# Fitting a nanobody to the strands of an acetyltransferase

How do you grip a surface that is both greasy and charged? This site on a Geodermatophilaceae acetyltransferase is mostly beta strand, with valine and leucine set among acidic side chains and arginines. A binder has to cover the nonpolar parts without burying charges that have no partner.

The target: MEITVVDVPERGRFEIRDGERVVGLASYHVHEGVMTLPHTEIDPTMGGRGLGTQLVATVLTAARERGLHVLPYCSFIRKYLVDHPEQLDLVADADRPTFGLAPAHS

The starting nanobody: QVQLVESGGGLVQAGGSLKVSCAASGRDVSKYAYAWFRQAPGKEREFVSGIDRDGSTYYADSVKGRFTISRDNTKNTVSLQMDSLKPEDTAVYYCAAVWFFSYDYSADEQYTYWGQGTQVTVSS

Folding the sequences together gives this model.
């Protein structure tokens, strides 16, 4: 098993792959410095292997490296952010209440 | 778990037409991508056509313009309409399913589920 995560801008998604086989995706679009993340999906035959977590971690790292804020409409990504509060600065302070995320000043 | 059953194979004269169908059953079958492969005696199995969840279609060069793949998510069937048939189209035709197509949709190792095949014979 050779797991890689690849950005595929022509398809508007990151792909997590086993060798050349796509086994998951996180769709996105970018507008005015914001990456919207509506959908994450893992091949159900590959479930229970942490592939969704690995995919999301890579996507959020990429958003940070590109200077983007994120809009995490996908519930899996929101759960990831709850479990990794050091990444919450990727979500603009004003957007956090919309997604049920901890405020920056409490 | 997905099960795939092909049907519609038979004997047809060159220049004729035939439609093969693949009935898919199991969980989430409408969300899979599907492909037809074929294998003639003494040859490697080769990609014929594919159809993604969104209805995007793909064809091997040898069948473009003659074959049409379609899917019906209400009946959970994938069909291959084969027109202008040639003797070199003679093969066992297999239906295959995968959750996501890779870039090389012709690579048969990516497919999770396979049918048993249906024989198509084109006489000259």
């Amino acid at each position: 098993m050779e797991i890689t995560v690849v950005d595929v801008p022509e398809r508007g998604r990151f792909e997590i792959r086993d060798g050349e086989r796509v086994v998951g995706l996180a769709s996105y679009h970018v507008h005015e410095g914001v990456m919207t993340l509506p959908h994450t999906e893992i091949d159900p035959t590959m479930g229970g292997r942490g592939l969704g977590t690995q995919l999301v971690a890579t996507v959020l790292t990429a958003a940070r490296e590109r200077g983007l804020h994120v809009l995490p409409y996908c519930s899996f990504i929101r759960k990831y952010l709850v479990d990794h509060p050091e990444q919450l600065d990727l979500v603009a302070d004003a957007d956090r209440p919309t997604f049920g995320l901890a405020p920056a000043h409490s | 778990q997905v099960q795939l059953v092909e049907s519609g194979g038979g004997l047809v004269q060159a220049g004729g037409s035939l439609k093969v169908s693949c009935a898919a059953s199991g969980r989430d079958v409408s969300k899979y991508a599907y492909a037809w492969f074929r294998q003639a005696p003494g040859k490697e199995r080769e990609f014929v056509s594919g159809i993604d969840r969104d209805g995007s279609t793909y064809y091997a060069d040898s069948v473009k313009g003659r074959f049409t793949i379609s899917r019906d998510n209400t009946k959970n069937t994938v069909s291959l309409q084969m027109d202008s048939l040639k003797p070199e189209d003679t093969a066992v035709y297999y239906c295959a399913a995968v959750w996501f197509f890779s870039y090389d949709y012709s690579a048969d190792e990516q497919y999770t589920y396979w049918g048993q095949g249906t024989q198509v014979t084109v006489s000259s």

Residues are numbered sequentially along each chain, not by an antibody scheme. All structures and outcomes here are computed predictions of the interface, not measurements.

At the start, the binder's Arg53, in CDR2, forms a salt bridge with the target's Glu41. CDR3 supplies the other main contacts: Trp99, Phe100 and Tyr103 lie against the target, and Thr112 hydrogen-bonds to its Arg21. Each design changes the template, meaning the best nanobody so far.

Design 1. For Tyr32Val/Phe100Tyr/Phe101Leu/Ser102Leu, the interface is predicted to bind far worse, with no dependable pose. In the template, Phe100 covers the target's Val22 to Leu25 and Glu41 to Asp43, while the other three, including Tyr32 in CDR1, only graze the surface. An added hydroxyl may fit that patch poorly, but four simultaneous changes leave the cause open.

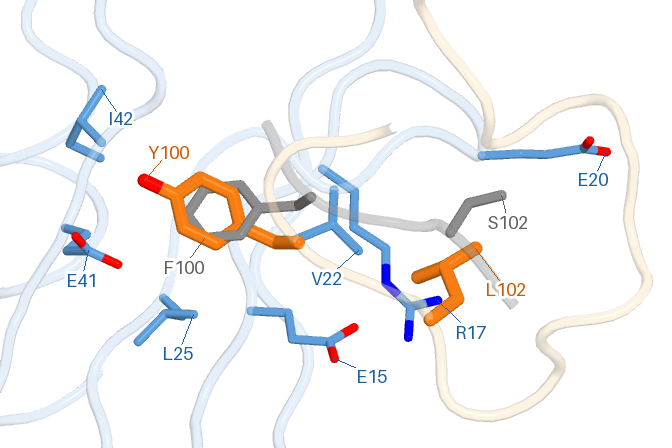
Phe100Tyr and Ser102Leu near the target's Val22, Leu25 and Glu41, with old side chains gray, new ones orange and target residues blue. In every panel, a dashed line is a polar contact in that particular model; the description keeps to bonds found in a majority of the models.

Design 2. When Arg53Met is applied, contact with the target should weaken sharply. Methionine is long and flexible like arginine but uncharged, so it cannot keep the salt bridge to the target's Glu41. No reliable pose emerges, which suggests that reach alone is not enough.

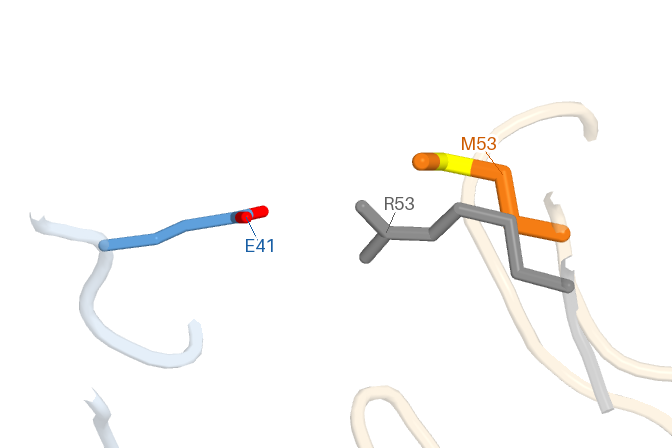
Arg53Met beside the target's Glu41.

Design 3. Predicted binding by Trp99Asp trails the template's by a wide margin. Tryptophan hydrogen-bonds to the target's Glu41 and rests against Glu41, Asp43 and Pro44. Aspartate gives up that broad ring and brings negative charge toward two acids, either of which could explain why the placement becomes uncertain.

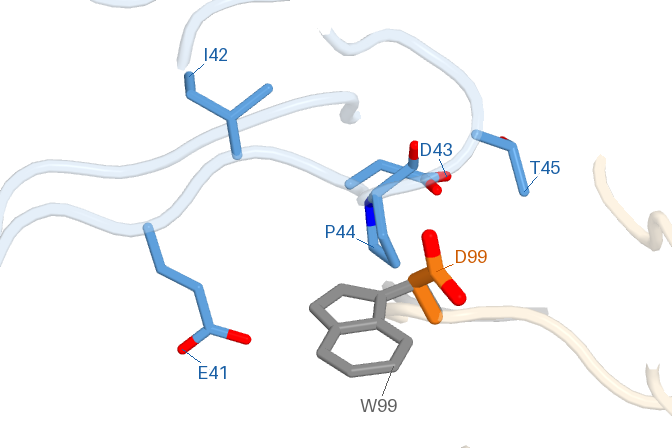
Trp99Asp laid onto the template's pose, beside target residues Glu41 to Thr45.

Design 4. With Ser106Ala, the modelled interface binds about the same. Neither serine nor alanine makes lasting contact from this CDR3 position, so the hydroxyl appears dispensable. The template stays as it is.

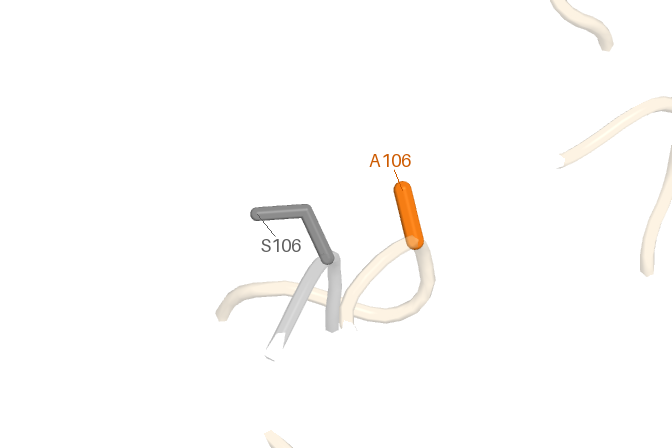
Ser106Ala, with no target residue close enough to draw.

Design 5. Applying Tyr32Glu/Trp99Tyr/Phe100Trp/Phe101Leu should weaken contact greatly. Positions 99 and 100 stay aromatic, but one ring shrinks and the other grows, while position 32, by the target's Pro44, turns acidic. The model finds no convincing pose. Ring shape may matter, though no single change can be blamed.

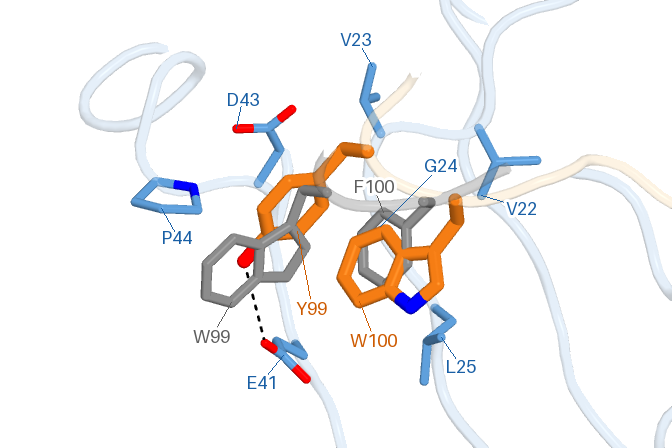
Phe100Trp and Trp99Tyr near the target's Val22 to Leu25, Glu41, Asp43 and Pro44.

Design 6. Expected binding by Trp99Leu/Phe100Ser/Ser102Gly/Tyr103Gly falls far short of the template's. Three contacting rings disappear, including that of Tyr103, which leans on the target's helical Arg11. Two glycines probably loosen the loop as well, and it has no clear place on the target.

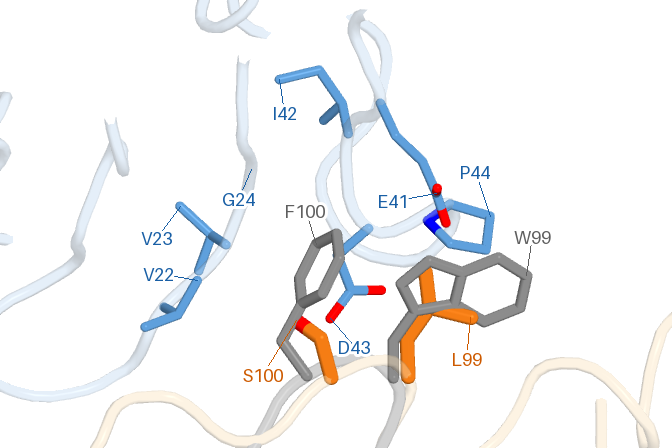
Phe100Ser and Trp99Leu laid onto the template's pose, near the target's Val22 to Gly24 and Glu41 to Pro44.

Design 7. The Trp99His interface is computed to bind far worse. Histidine is aromatic and can donate a hydrogen bond, yet it yields no trustworthy pose. Its smaller, more polar ring probably cannot match tryptophan's coverage from the target's Glu41 to Pro44.

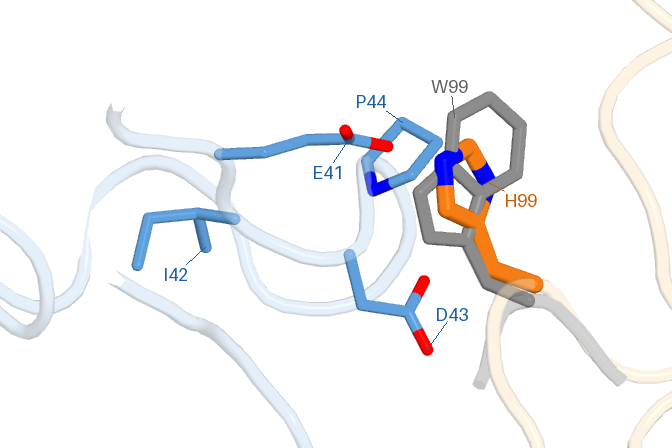
Trp99His laid onto the template's pose, beside target residues Glu41 to Pro44.

Design 8. With Arg53Ala in place, contact should be much weaker. A methyl group can neither reach the target's Glu41 nor offset its charge, and the pose is again unresolved. Long and short neutral replacements thus fare alike.

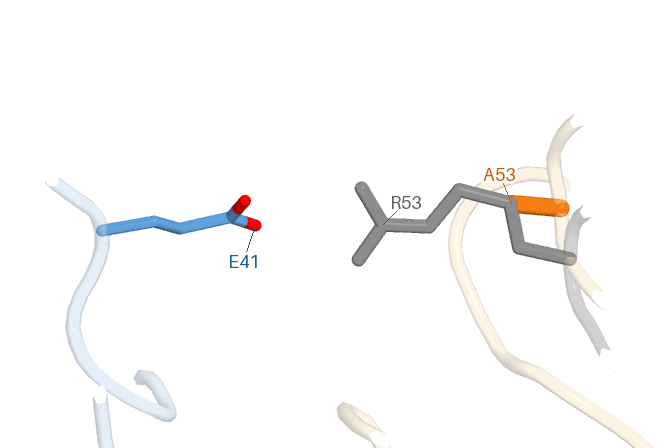
Arg53Ala and the target's Glu41.

Design 9. Predicted binding by Tyr113Leu trails the template's, though less severely than in the other setbacks. This CDR3 tyrosine only brushes the target's Thr45, so its contacts hardly explain why leucine leaves the pose in doubt. The ring may help support the loop.

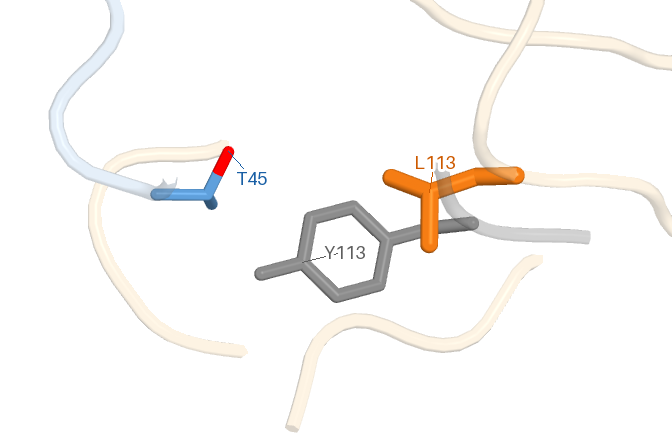
Tyr113Leu next to the target's Thr45.

Design 10. For Trp99Arg/Tyr105Thr/Glu109Tyr/Gln110Pro, the interface is expected to bind far worse, with no settled pose. Binder positions 105 and 109 have no regular target contact, and Gln110 just skims Arg21. Arginine might seem a match for the acids near position 99, but it sacrifices the tryptophan ring, and the accompanying proline could also distort CDR3.

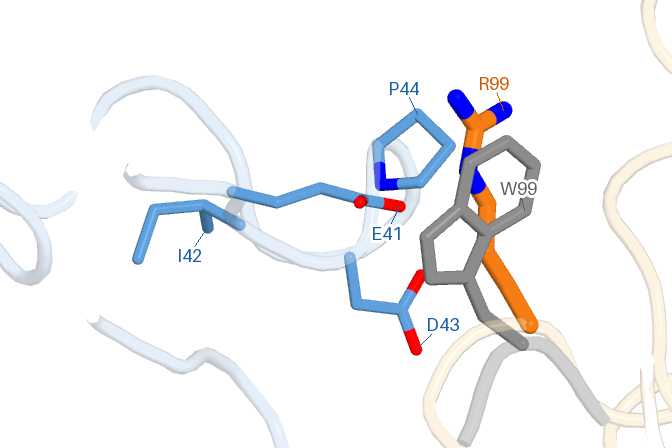
Trp99Arg laid onto the template's pose, near the target's Glu41 to Pro44.

Design 11. When Phe100Asn/Phe101Glu/Ser102Phe/Tyr103Gln is applied, contact should drop steeply. Three rings become polar side chains, giving up the aromatic cover on the target's Val22, Leu25 and Arg11. A new ring at 102 evidently does not compensate, and no credible pose remains.

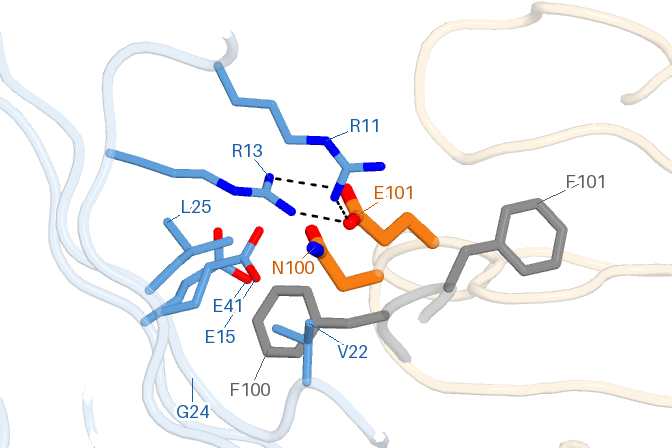
Phe100Asn and Phe101Glu near the target's Arg13, Glu15, Val22, Leu25 and Glu41.

Design 12. Modelled binding by Phe100Asp/Phe101Met/Tyr103Phe/Tyr113Phe lags far behind the template's, and the placement is unreliable. The two tyrosines, by the target's Arg11 and Thr45, lose only their hydroxyls. The likelier culprit is aspartate at 100, which would put a negative charge on a partly nonpolar patch flanked by acids, but this design does not isolate it.

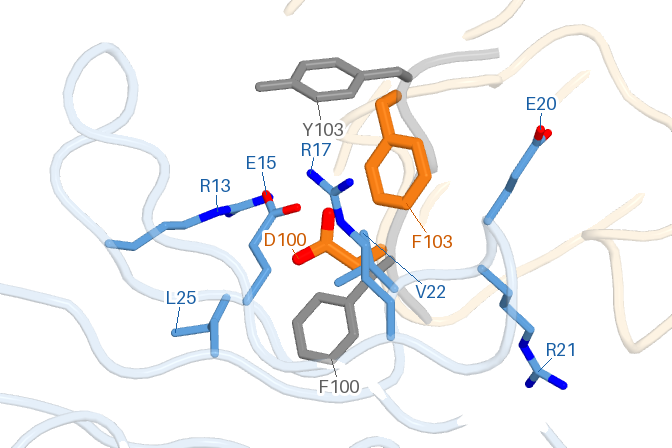
Phe100Asp and Tyr103Phe laid onto the template's pose, near the target's Arg13, Glu15, Val22 and Leu25.

Design 13. The Arg53Leu/Phe100Leu/Phe101Glu/Ser102Tyr interface is predicted to bind far worse. Leucine keeps position 100 hydrophobic but offers no flat face, and at 53 it removes the salt bridge to the target's Glu41. Given the earlier changes at 53, that loss alone could account for the lack of a firm pose.

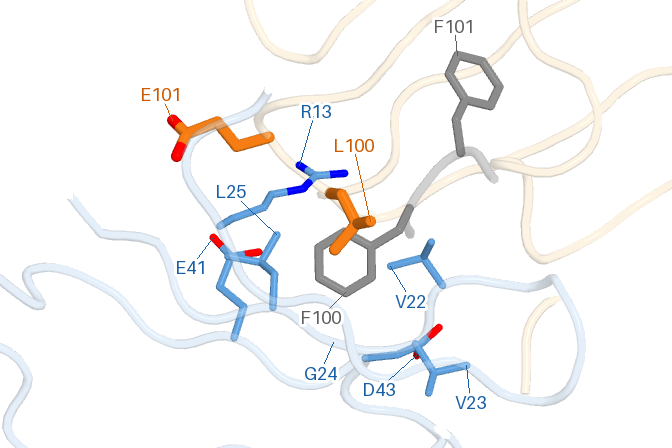
Phe100Leu and Phe101Glu near the target's Val22 to Leu25, Glu41 and Asp43.

Design 14. Introducing Arg53Tyr should weaken contact greatly. Tyrosine could in principle hydrogen-bond to the target's Glu41, but no dependable pose appears. Every replacement tried here is neutral, which points to arginine's charge as the missing ingredient.

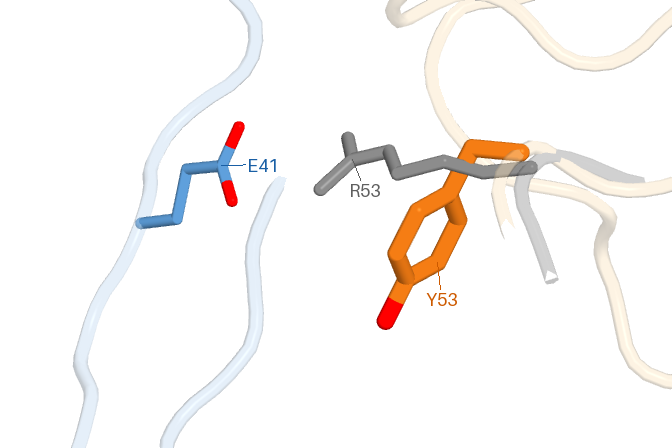
Arg53Tyr near the target's Glu41.

Design 15. Predicted binding by Ser102Pro far surpasses the template's. Serine lightly touches the target's Glu20, Arg21 and Val22, whereas proline has no steady contact at all. The gains are next door: the binder's Tyr103 now hydrogen-bonds to Arg11 and packs against Val22. Trp99, meanwhile, stops packing against Glu41. Proline restricts the backbone, so it plausibly holds CDR3 in a shape that presents Tyr103 better. This becomes the template.

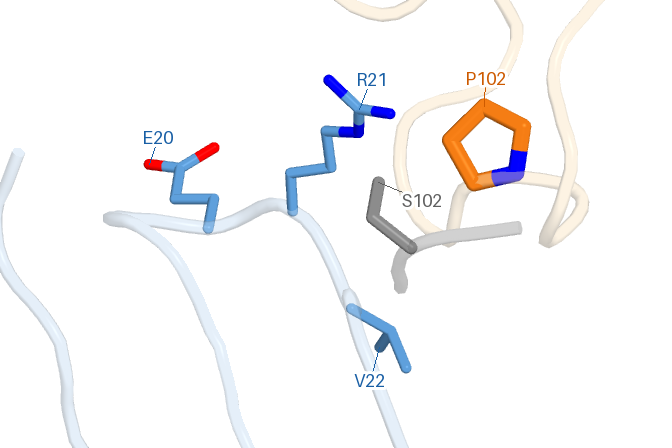
Ser102Pro beside the target's Glu20, Arg21 and Val22.

Design 16. For Val29Leu/Tyr105Ile/Ser106Ala/Tyr113Phe, the interface is computed to bind better than the Pro102 template. Positions 29 (in CDR1), 105 and 106 make no sustained contact before or after. Tyr113 sits against the target's Thr45 in this template, and phenylalanine does the same. Elsewhere, the binder's Phe100 loses touch with Ile42, and its Asp104 is no longer close to the target's Glu20. Easing that like-charge repulsion may help, but no single change can take the credit. All four are carried forward.

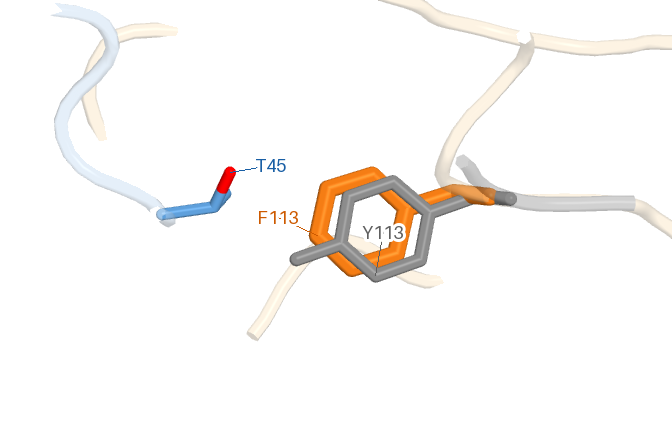
Tyr113Phe beside the target's Thr45.

The best design overall carries Val29Leu/Ser102Pro/Tyr105Ile/Ser106Ala/Tyr113Phe. It is predicted to bind far better than the start, with a confidently modelled interface.

Its sequence: QVQLVESGGGLVQAGGSLKVSCAASGRDLSKYAYAWFRQAPGKEREFVSGIDRDGSTYYADSVKGRFTISRDNTKNTVSLQMDSLKPEDTAVYYCAAVWFFPYDIAADEQYTFWGQGTQVTVSS

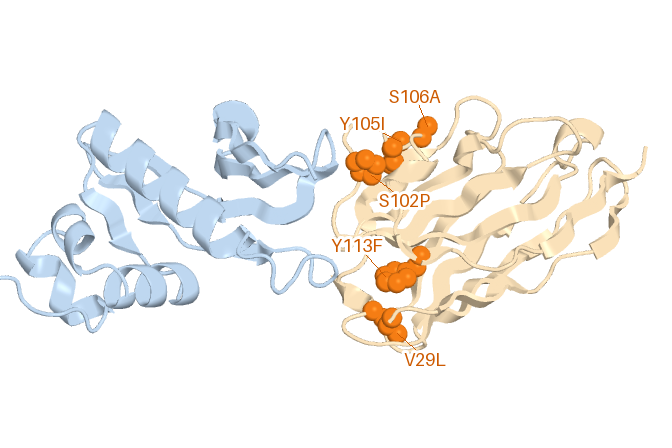
The whole final complex, with the target pale blue, the binder pale orange and side chains that differ from the start as orange spheres.

So what does this target want? The predictions favor arginine at binder position 53 to pair with the target's Glu41, and tryptophan at 99 to hydrogen-bond to that same acid while covering Asp43 and Pro44. They favor keeping Phe100 across Val22 to Leu25, although it is never changed alone.

Proline at 102 gives the clearest predicted gain, apparently through loop shape. Beside it, Tyr103 supplies both a ring and a polar group: in the final model it packs against the target's Arg11, Glu15 and Val22, and its hydrogen bond now goes to Glu15. At the rim, Thr112 keeps its hydrogen bond to Arg21, and an aromatic ring at 113 suits Thr45.

The predictions argue against neutral residues at 53, smaller or acidic ones at 99, and wholesale replacement of the CDR3 rings. Keeping binder acids away from the target's Glu20 also looks prudent.